# Mutating an antibody Fv against E. coli NusB

The target is the transcription antitermination protein NusB from Escherichia coli O81. The site is a mostly helical surface where acidic side chains lie among alanines, a tyrosine and an arginine.

Target sequence: MKPAARRRARECAVQALYSWQLSQNDIADVEYQFLAEQDVKDVDVLYFRELLAGVATNTAYLDGLMKPYLSRLLEELGQVEKAVLRIALYELSKRSDVPYKVAINEAIELAKSFGAEDSHKFVNGVLDKAAPVIRPNKK

Starting Fv: VH: EVQLVQSGAEVKKPGESLKISCKGSGYNFTARSIGWVRQMPGKGLEWMGIIFPEKGATRYSPSFQGQVTISADKSITTAYLQWSSLKASDTAMYYCARAGSRFALDYWGQGTLVTVSS VL: DIVMTQTPLSSPVTLGQPASISCRSSQSLLSYYGYNGLSWLQQRPGQPPRLLIYDGSNRYSGVPDRFSGSGAGTDFTLKISRVEAEDVGVYYCMQALESPNTFGGGTKVEIK

Modelled complex:
């Protein structure tokens, strides 16, 4: 699959997960509405669905991977930062076909695109500590 | 109780405009989407399109893209289906329906019969 | 667009006997969340449609238990265990896995 289409899938996933985290809606309904509302012709839609399902069905596990390295409570994270970290930790822990450096770099870029001014520094700081534990070989 | 109440039957001539309505009550209107379904005389159901009332986003079936306009006014909990220029082939029953969980159409309006003839 | 094909077009049934309606989709309706994006609707003569079954097999509130849905992926079945006079009408499957949603062509159930 083209790298640009996967990047757009991650961008879509951040936005959909943001909505899901703020609402009490079922993730499946969030997904349907997002795909119905957006032009997705340049998006890897299968990868987008994978990211949503992977995060939503593994949320407690993914949150557990980051909690030891947070400087504040999980509930105090911005919604963008939370969504970006959940995607990156899902890729690192569950998608061995996504290279270590790619998962981290894409998370930093998502935080730059959607987060506050310093969100990418926060995300990088958390992943610097969590990612080696998840993938000791850094591959 | 969830209800969808549609505007009354219409008799029109080709070339005239028309806007029919679907008023929802008994639920949080912006929390659910509304679909429109056409049924031509003696024929099956055709999904025309859907509106997400919170932001007004719409999606149409390809057969209806550019042929009708779906809109909503969330302040009066009402969805609309509109033609700028009716054709005789628009003669049909038009239903609105609410999308529930999994976007199943769980509540239906009573239908609006539109008859277009000279 | 996902094409939905229903069979039979017409199902004449003796009162009290079972009826079975088939719906096939052009691609799998199984979501990544494990549900099937398929619902069944009933339209009695002169009435709007009403929801019978969602997620392929879940009976909607107030629907009698003689109606059951089964199947997965691309092949789905609606069964009426004992047809009653009030079950006369046209039955439609609909996919709501993705927009645009699409209907099957309908199956007319009638008493012979």
């Amino acid at each position: 699959m083209k790298p640009a289409a996967r990047r757009r899938a991650r961008e879509c996933a951040v936005q959909a997960l943001y909505s899901w985290q703020l609402s009490q809606n079922d993730i499946a309904d969030v997904e349907y509405q997002f795909l119905a509302e957006q032009d997705v012709k340049d998006v890897d839609v299968l990868y987008f669905r994978e990211l949503l399902a992977g995060v939503a069905t593994n949320t407690a596990y993914l949150d557990g991977l980051m909690k030891p390295y947070l400087s504040r409570l999980l509930e105090e994270l911005g919604q963008v930062e939370k969504a970006v970290l959940r995607i990156a930790l899902y890729e690192l822990s569950k998608r061995s076909d996504v290279p270590y450096k790619v998962a981290i770099n894409e998370a930093i870029e998502l935080a730059k695109s959607f987060g506050a001014e310093d969100s990418h520094k926060f995300v990088n700081g958390v992943l610097d500590k969590a990612a080696p534990v998840i993938r000791p070989n850094k591959k | 109780e969830v209800q969808l109440v549609q505007s009354g039957a219409e008799v029109k001539k080709p070339g005239e405009s028309l806007k029919i309505s679907c008023k929802g009550s008994g639920y949080n209107f912006t929390a659910r989407s509304i679909g429109w379904v056409r049924q031509m005389p003696g024929k099956g159901l055709e999904w025309m399109g859907i509106i997400f009332p919170e932001k007004g986003a719409t999606r149409y079936s390809p057969s209806f893209q550019g042929q009708v306009t779906i809109s909503a006014d969330k302040s009066i909990t009402t969805a609309y289906l509109q033609w700028s220029s009716l054709k005789a082939s628009d003669t049909a029953m038009y239903y609105c329906a609410r999308a529930g969980s999994r976007f199943a159409l769980d509540y239906w309006g009573q239908g609006t019969l539109v008859t277009v003839s000279s | 667009d996902i094409v939905m094909t229903q069979t039979p077009l017409s199902s004449p049934v003796t009162l009290g006997q079972p009826a079975s309606i088939s719906c096939r989709s052009s691609q799998s309706l199984l979501s990544y969340y494990g549900y099937n994006g398929l619902s069944w609707l009933q339209q009695r003569p002169g009435q709007p449609p009403r929801l019978l079954i969602y997620d392929g097999s879940n009976r909607y509130s107030g629907v009698p238990d003689r109606f059951s849905g089964s199947g997965a992926g691309t092949d789905f079945t609606l069964k009426i265990s004992r047809v009653e006079a009030e079950d006369v009408g046209v039955y439609y499957c609909m996919q709501a896995l993705e927009s645009p949603n699409t209907f099957g062509g309908g199956t007319k159930v009638e008493i012979k």

Binder residues carry H: or L: for the heavy or light chain and are numbered sequentially along each; unprefixed residues belong to NusB. All structures and binding outcomes here are computational predictions, with no assay behind them.

In the starting model, CDR-H2 lies against Gln33, Ala36 and Glu37, while CDR-H3 reaches Asp26, Asp29 and Tyr32. CDR-L1 covers Ala28, Ala53 and their neighbors, and CDR-L3 meets Tyr32 and Arg49. Each mutant is built from and compared with the parent sequence, the best design so far.

## L:E98W and L:N101W

With L:E98W and L:N101W, predicted binding is reduced. In the parent, L:Glu98 forms a salt bridge with Arg49 and L:Asn101 hydrogen-bonds to Tyr32. The mutant cannot be placed reliably, so lost charge pairing and added bulk are only possible causes.

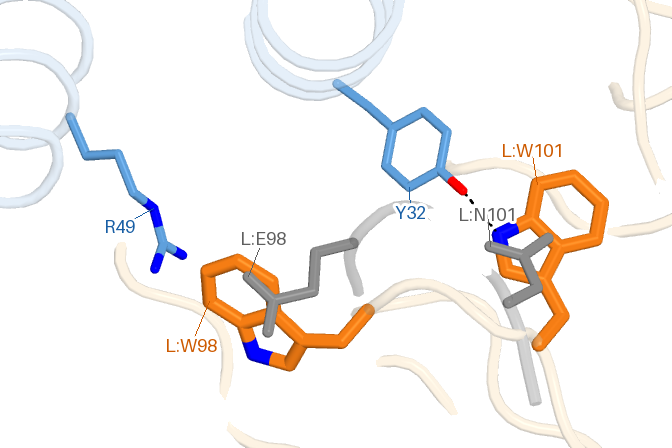
L:E98W and L:N101W near Tyr32 and Arg49, with old side chains gray, new ones orange and target residues blue. The close-ups each come from a single predicted structure, whose polar contacts are dashed; the text goes by what most predictions agree on, which may be fewer bonds.

## H:R59Q

H:R59Q is computed to be unfavorable. H:Arg59 in CDR-H2 rests on Ala36 and hydrogen-bonds to the backbone of Ala36 and Gln38. Glutamine is shorter and uncharged, and may suit this acidic neighborhood less well, but no dependable model shows how.

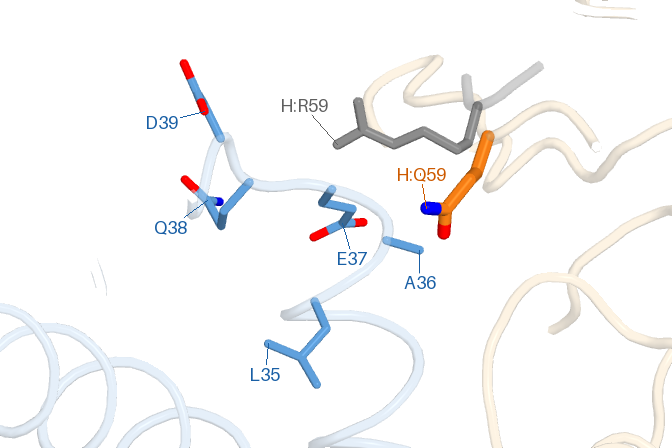
H:R59Q beside the target stretch from Leu35 to Asp39.

## H:A57V, L:Y32L and L:N101E

Combining H:A57V, L:Y32L and L:N101E slightly reduces predicted binding. H:Val57 stays against Glu37, L:Leu32 keeps Arg49 and Ala53 but leaves Glu50, and L:Glu101 retains the hydrogen bond to Tyr32. H:Phe52 shifts from Ala36 and Glu37 toward Tyr32. The small cost cannot be assigned to one mutation.

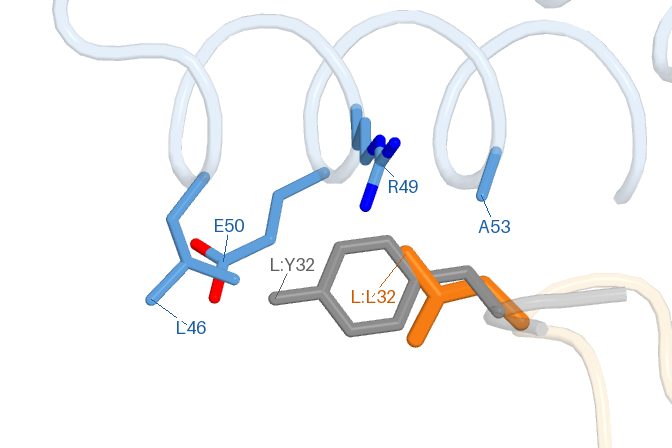
L:Y32L with Leu46, Arg49, Glu50 and Ala53.

## H:F52Y, L:Y32E and L:Y33R

Predicted binding is reduced by H:F52Y, L:Y32E and L:Y33R, and no trustworthy complex emerges. In the parent, H:Phe52 covers Gln33, Ala36 and Glu37, and both CDR-L1 tyrosines touch Ala53. L:Tyr33 also covers Ile27 and Ala28 and hydrogen-bonds to Glu31. Charged replacements may suit this largely nonpolar patch poorly.

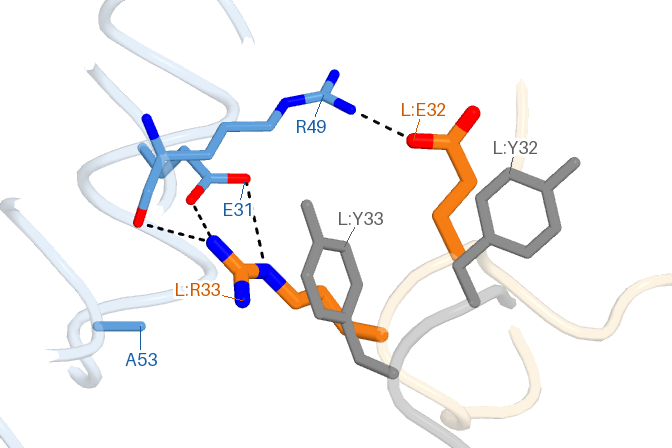
L:Y33R and L:Y32E near Glu31, Arg49 and Ala53, with the old binder overlaid on the new pose.

## L:N101W

Alone, L:N101W leaves predicted binding essentially unchanged. Tryptophan trades the hydrogen bond to Tyr32 for packing, while H:Arg32 gains a salt bridge to Asp29 and H:Arg59 loses its backbone bonds. This suggests that the first mutant suffers from L:E98W, or from the two tryptophans together.

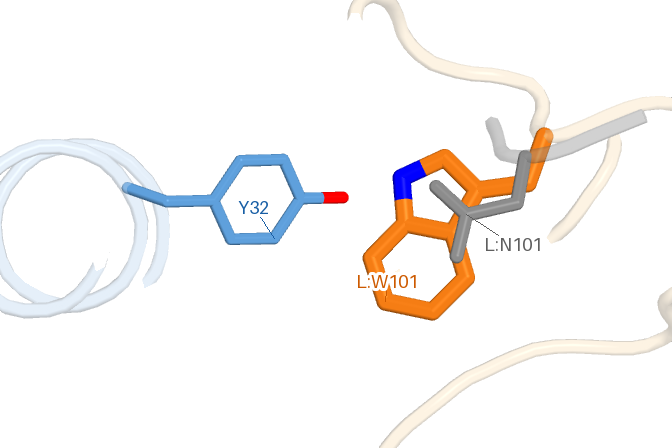
L:N101W beside Tyr32, with the old binder overlaid on the new pose.

## L:Y32D and L:Y33W

The pair L:Y32D and L:Y33W is computed to be unfavorable. Aspartate would put negative charge near Glu50, and tryptophan lacks the hydroxyl with which L:Tyr33 can bond to Glu31. Either could matter, but the mutant's placement is too uncertain to tell.

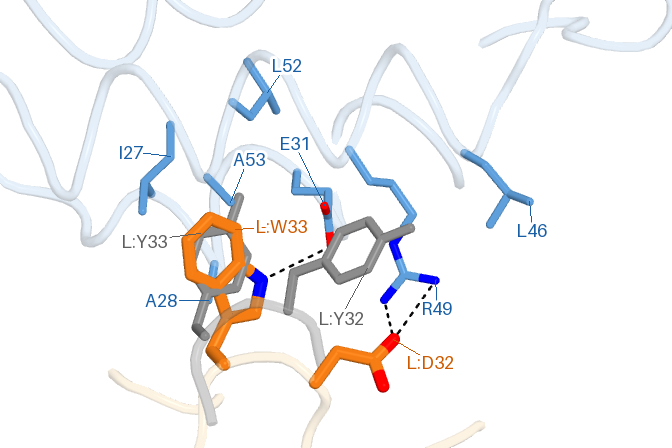
L:Y33W and L:Y32D among Ile27, Ala28, Glu31, Arg49 and Ala53.

## H:A104S and L:Y32L

H:A104S with L:Y32L makes little difference to predicted binding. Neither residue at H:104 has a steady target contact, and L:Leu32 covers Arg49, Glu50 and Ala53 as the tyrosine does. H:Arg59 loses its backbone bonds. An aromatic ring appears dispensable at L:32, though the starting Fv remains the parent sequence.

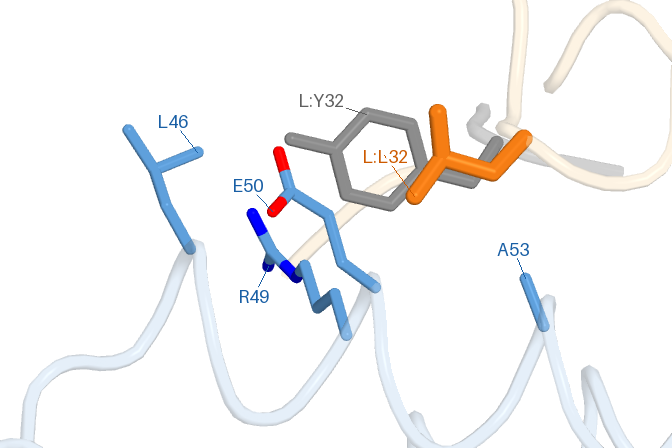
L:Y32L facing Leu46, Arg49, Glu50 and Ala53.

## H:A57V, H:S101R and L:Y32L

Predicted binding is improved by H:A57V, H:S101R and L:Y32L, and all three enter the parent sequence. Where H:Ser101 in CDR-H3 only grazes Asp29, the longer, positive arginine forms a salt bridge with Asp26. H:Val57 lies against Glu37, now joined by H:Arg59, and L:Leu32 touches Arg49 and Ala53.

The salt bridge is a plausible source of the gain, since the other two mutations bring none when combined with L:N101E. However, no mutant isolates H:S101R.

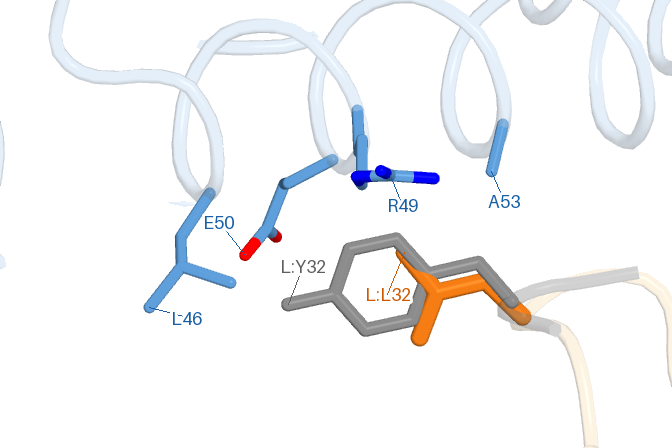
L:Y32L alongside Leu46, Arg49, Glu50 and Ala53.

## H:F52S, H:R59I and L:Y35F

After H:F52S, H:R59I and L:Y35F, predicted binding is about the same. H:Ser52 gives up most of the ring's packing, but H:Ile59 still covers Ala36 and Glu37, and L:Phe35 still meets Ala28. A new salt bridge from H:Lys55 to Glu37 may offset the lost packing and backbone bonds.

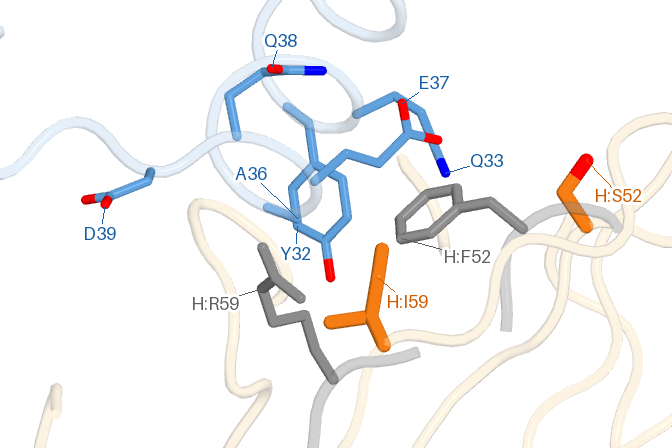
H:R59I and H:F52S near Tyr32, Gln33, Ala36 and Glu37.

## L:Y35F, L:A96S and L:N101H

Together, L:Y35F, L:A96S and L:N101H are computed to be neutral. L:Phe35 keeps Ala28, and L:96 remains at the fringe of Tyr32. L:His101 preserves the hydrogen bond to Tyr32 and adds packing, perhaps balanced by H:Arg59 releasing the backbone of Ala36 and Glu37.

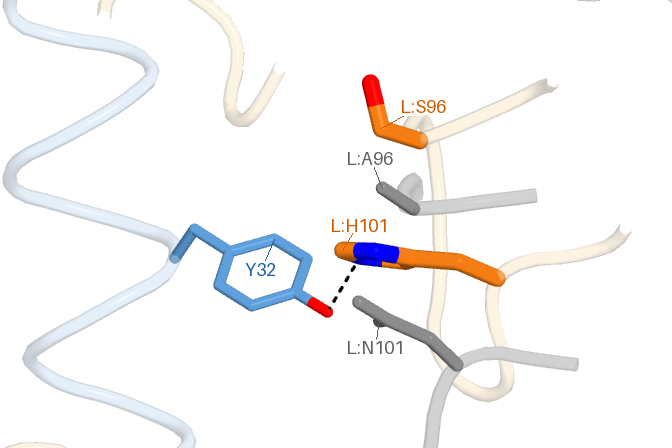
L:N101H and L:A96S around Tyr32.

## H:T58A and L:A96S

H:T58A with L:A96S improves predicted binding, and both are carried forward. Their own contacts do not explain this: H:58 has no steady partner before or after, and L:96 still only brushes Tyr32. Nearby, L:Ser99 gains packing against Tyr32 and Ala36, so an indirect adjustment of the loops is possible.

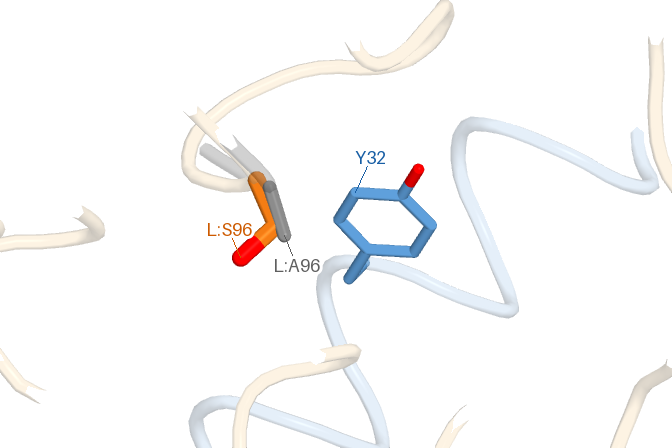
L:A96S next to Tyr32.

## L:S99A

L:S99A is computed to be favorable and joins the parent sequence. Serine at this CDR-L3 position touches Tyr32 and Ala36, whereas alanine touches only Tyr32. H:Arg59 moves its backbone bonding from Ala36 and Glu37 to Leu35. A methyl group may sit against the aromatic ring more easily than a hydroxyl, which is costly to remove from water.

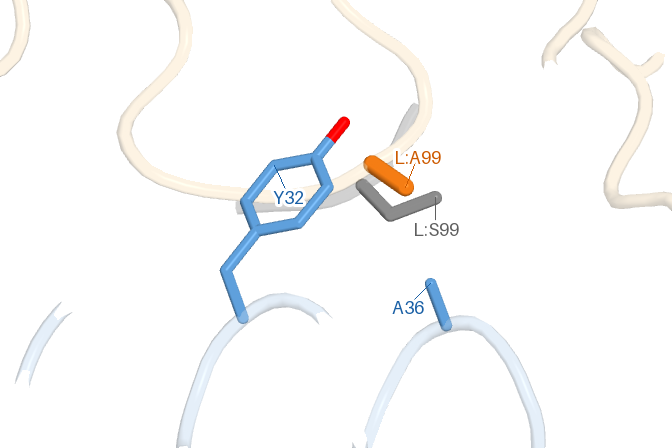
L:S99A with Tyr32 and Ala36.

## L:A99R

Predicted binding is greatly reduced by L:A99R. Arginine keeps Tyr32, reaches Leu35 and Ala36, and bonds to the Leu35 backbone. Meanwhile, H:Arg59 loses its Leu35 bond and Ala36 packing, bonding to the Ala36 backbone instead, and H:Val57 leaves Glu37. The long side chain seems to compete with CDR-H2 for the same surface, so its added contacts bring no benefit.

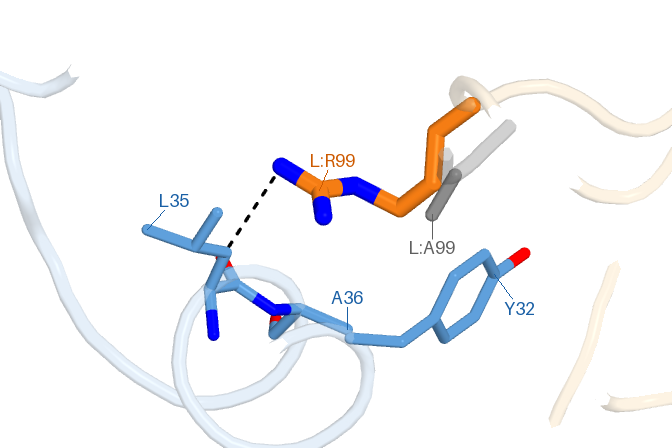
L:A99R against Tyr32, Leu35 and Ala36.

## H:S33A, H:A104R and L:N101E

H:S33A, H:A104R and L:N101E probably reduce predicted binding. Neither heavy-chain position steadily touches NusB before or after, and L:Glu101 keeps the bond to Tyr32. H:Arg102 loses its salt bridges to Asp26 and Asp29, which may outweigh a new one between H:Arg32 and Asp29.

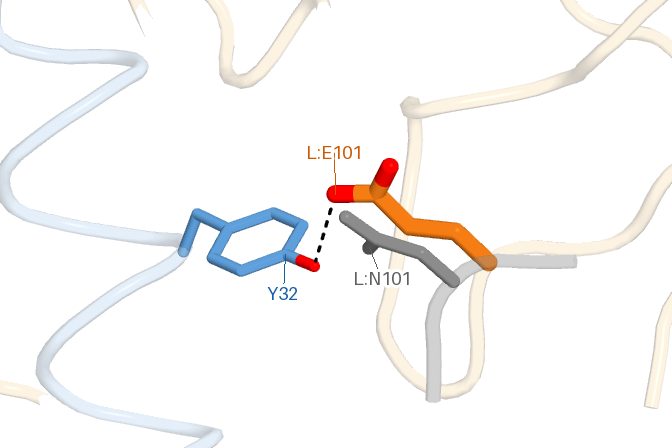
L:N101E beside Tyr32.

## H:R32Y, H:S33A and L:Y35F

Predicted binding is effectively unchanged with H:R32Y, H:S33A and L:Y35F. The two CDR-H1 positions make no lasting target contact in either form. L:Phe35 rests on Ala28 as tyrosine does, again suggesting that this hydroxyl contributes little.

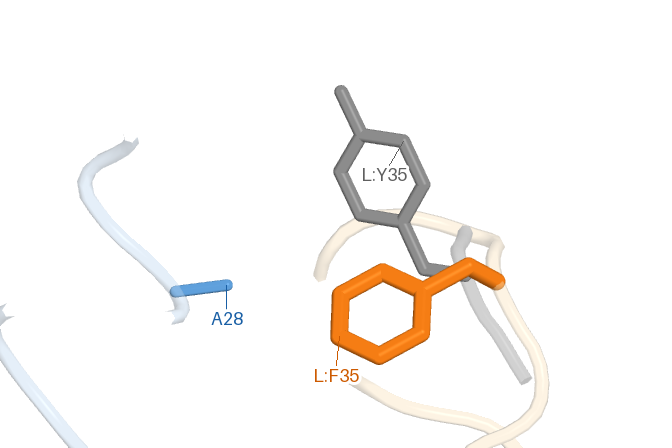
L:Y35F next to Ala28.

## L:A99L

L:A99L is computed to be strongly unfavorable. Leucine touches Tyr32 as alanine does, but H:Arg59 again loses its Leu35 bond and Ala36 packing, and L:Leu32 leaves Ala53. Since both a nonpolar and a charged replacement fare badly, size is the likelier problem at L:99.

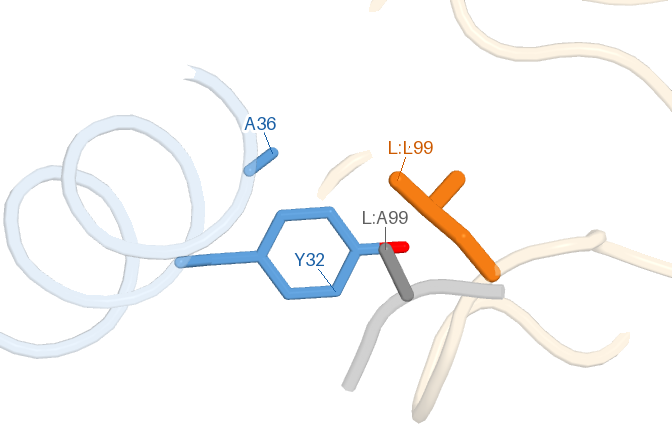
L:A99L with Tyr32 and Ala36.

## H:F103Y

With H:F103Y, predicted binding holds steady. Either ring in CDR-H3 lies against Asp29 and Tyr32, and the added hydroxyl finds no hydrogen-bond partner on the target. The parent sequence keeps phenylalanine.

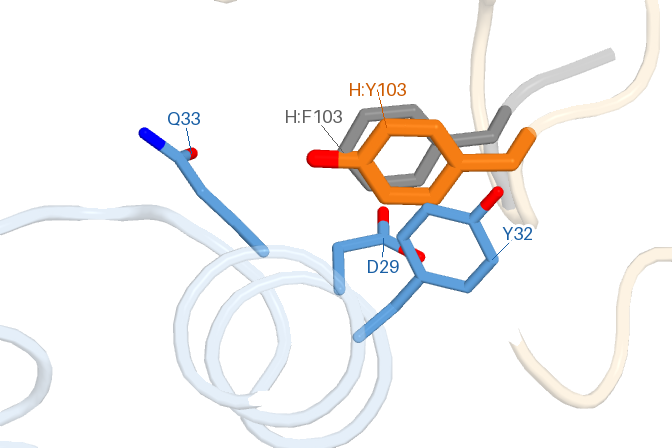
H:F103Y among Asp29, Tyr32 and Gln33.

## H:F52N

H:F52N reduces predicted binding. Phenylalanine spans Gln33, Ala36 and Glu37, whereas asparagine contacts only Glu37, adding a hydrogen bond. That bond apparently cannot replace the broader packing. The earlier tolerance of serine here may depend on its accompanying mutations or on the H:Lys55 salt bridge.

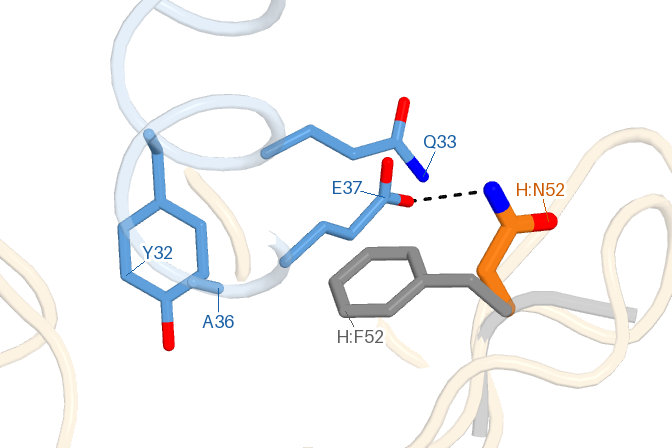
H:F52N facing Tyr32, Gln33, Ala36 and Glu37.

## H:N28T

H:N28T has no appreciable effect on predicted binding and is not kept. This fits a CDR-H1 position where neither asparagine nor threonine steadily engages NusB.

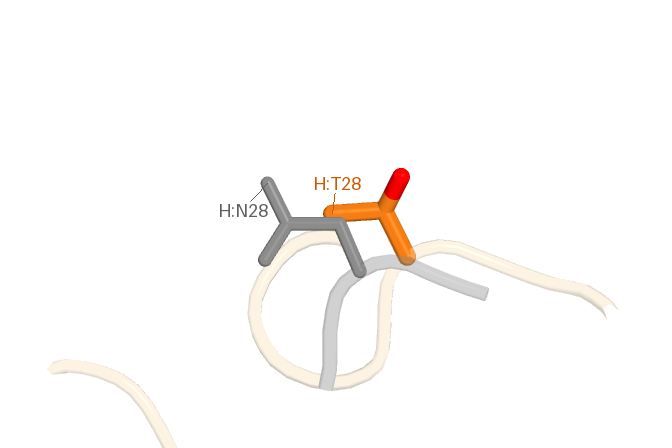
H:N28T, with no target residue close enough to draw.

## The resulting design and what NusB favors

The best design carries H:A57V, H:T58A, H:S101R, L:Y32L, L:A96S and L:S99A. Its predicted binding is greatly improved over the start, and its interface is modelled with confidence.

Final Fv: VH: EVQLVQSGAEVKKPGESLKISCKGSGYNFTARSIGWVRQMPGKGLEWMGIIFPEKGVARYSPSFQGQVTISADKSITTAYLQWSSLKASDTAMYYCARAGRRFALDYWGQGTLVTVSS VL: DIVMTQTPLSSPVTLGQPASISCRSSQSLLSLYGYNGLSWLQQRPGQPPRLLIYDGSNRYSGVPDRFSGSGAGTDFTLKISRVEAEDVGVYYCMQSLEAPNTFGGGTKVEIK

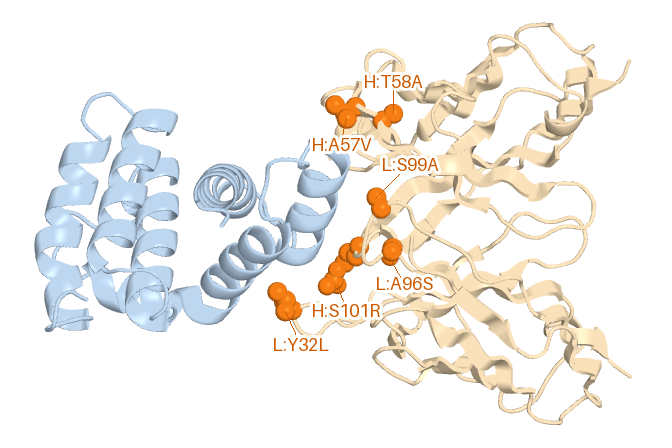
The final complex, with NusB pale blue, the binder pale orange and side chains that differ from the start as orange spheres.

The predictions favor positive charge facing Asp26 and Asp29, supplied by H:Arg101 and H:Arg102, and retain the acidic L:Glu98 opposite Arg49. Around target Tyr32, they favor a small nonpolar residue at L:99, where alanine is the best of those tried. Either phenylalanine or tyrosine serves at H:103. L:Asn101 supplies a hydrogen bond, although tryptophan packing does about as well.

The surface around Ala28 and Ala53 appears to suit uncharged packing residues: leucine or tyrosine at L:32, an aromatic ring at L:35, and L:Tyr33 with its bond to Glu31. Along Gln33 to Glu37, H:Phe52, H:Val57 and H:Arg59 carry the interface. H:Ala58 and L:Ser96 help as a pair, for reasons the contacts leave open.

The predictions argue most strongly against bulk at L:99. They also disfavor lone swaps of H:Phe52 or H:Arg59 to smaller amides and, on evidence from combined mutations only, charged residues at L:32 and L:33. A new contact is best judged together with the neighboring contacts it displaces.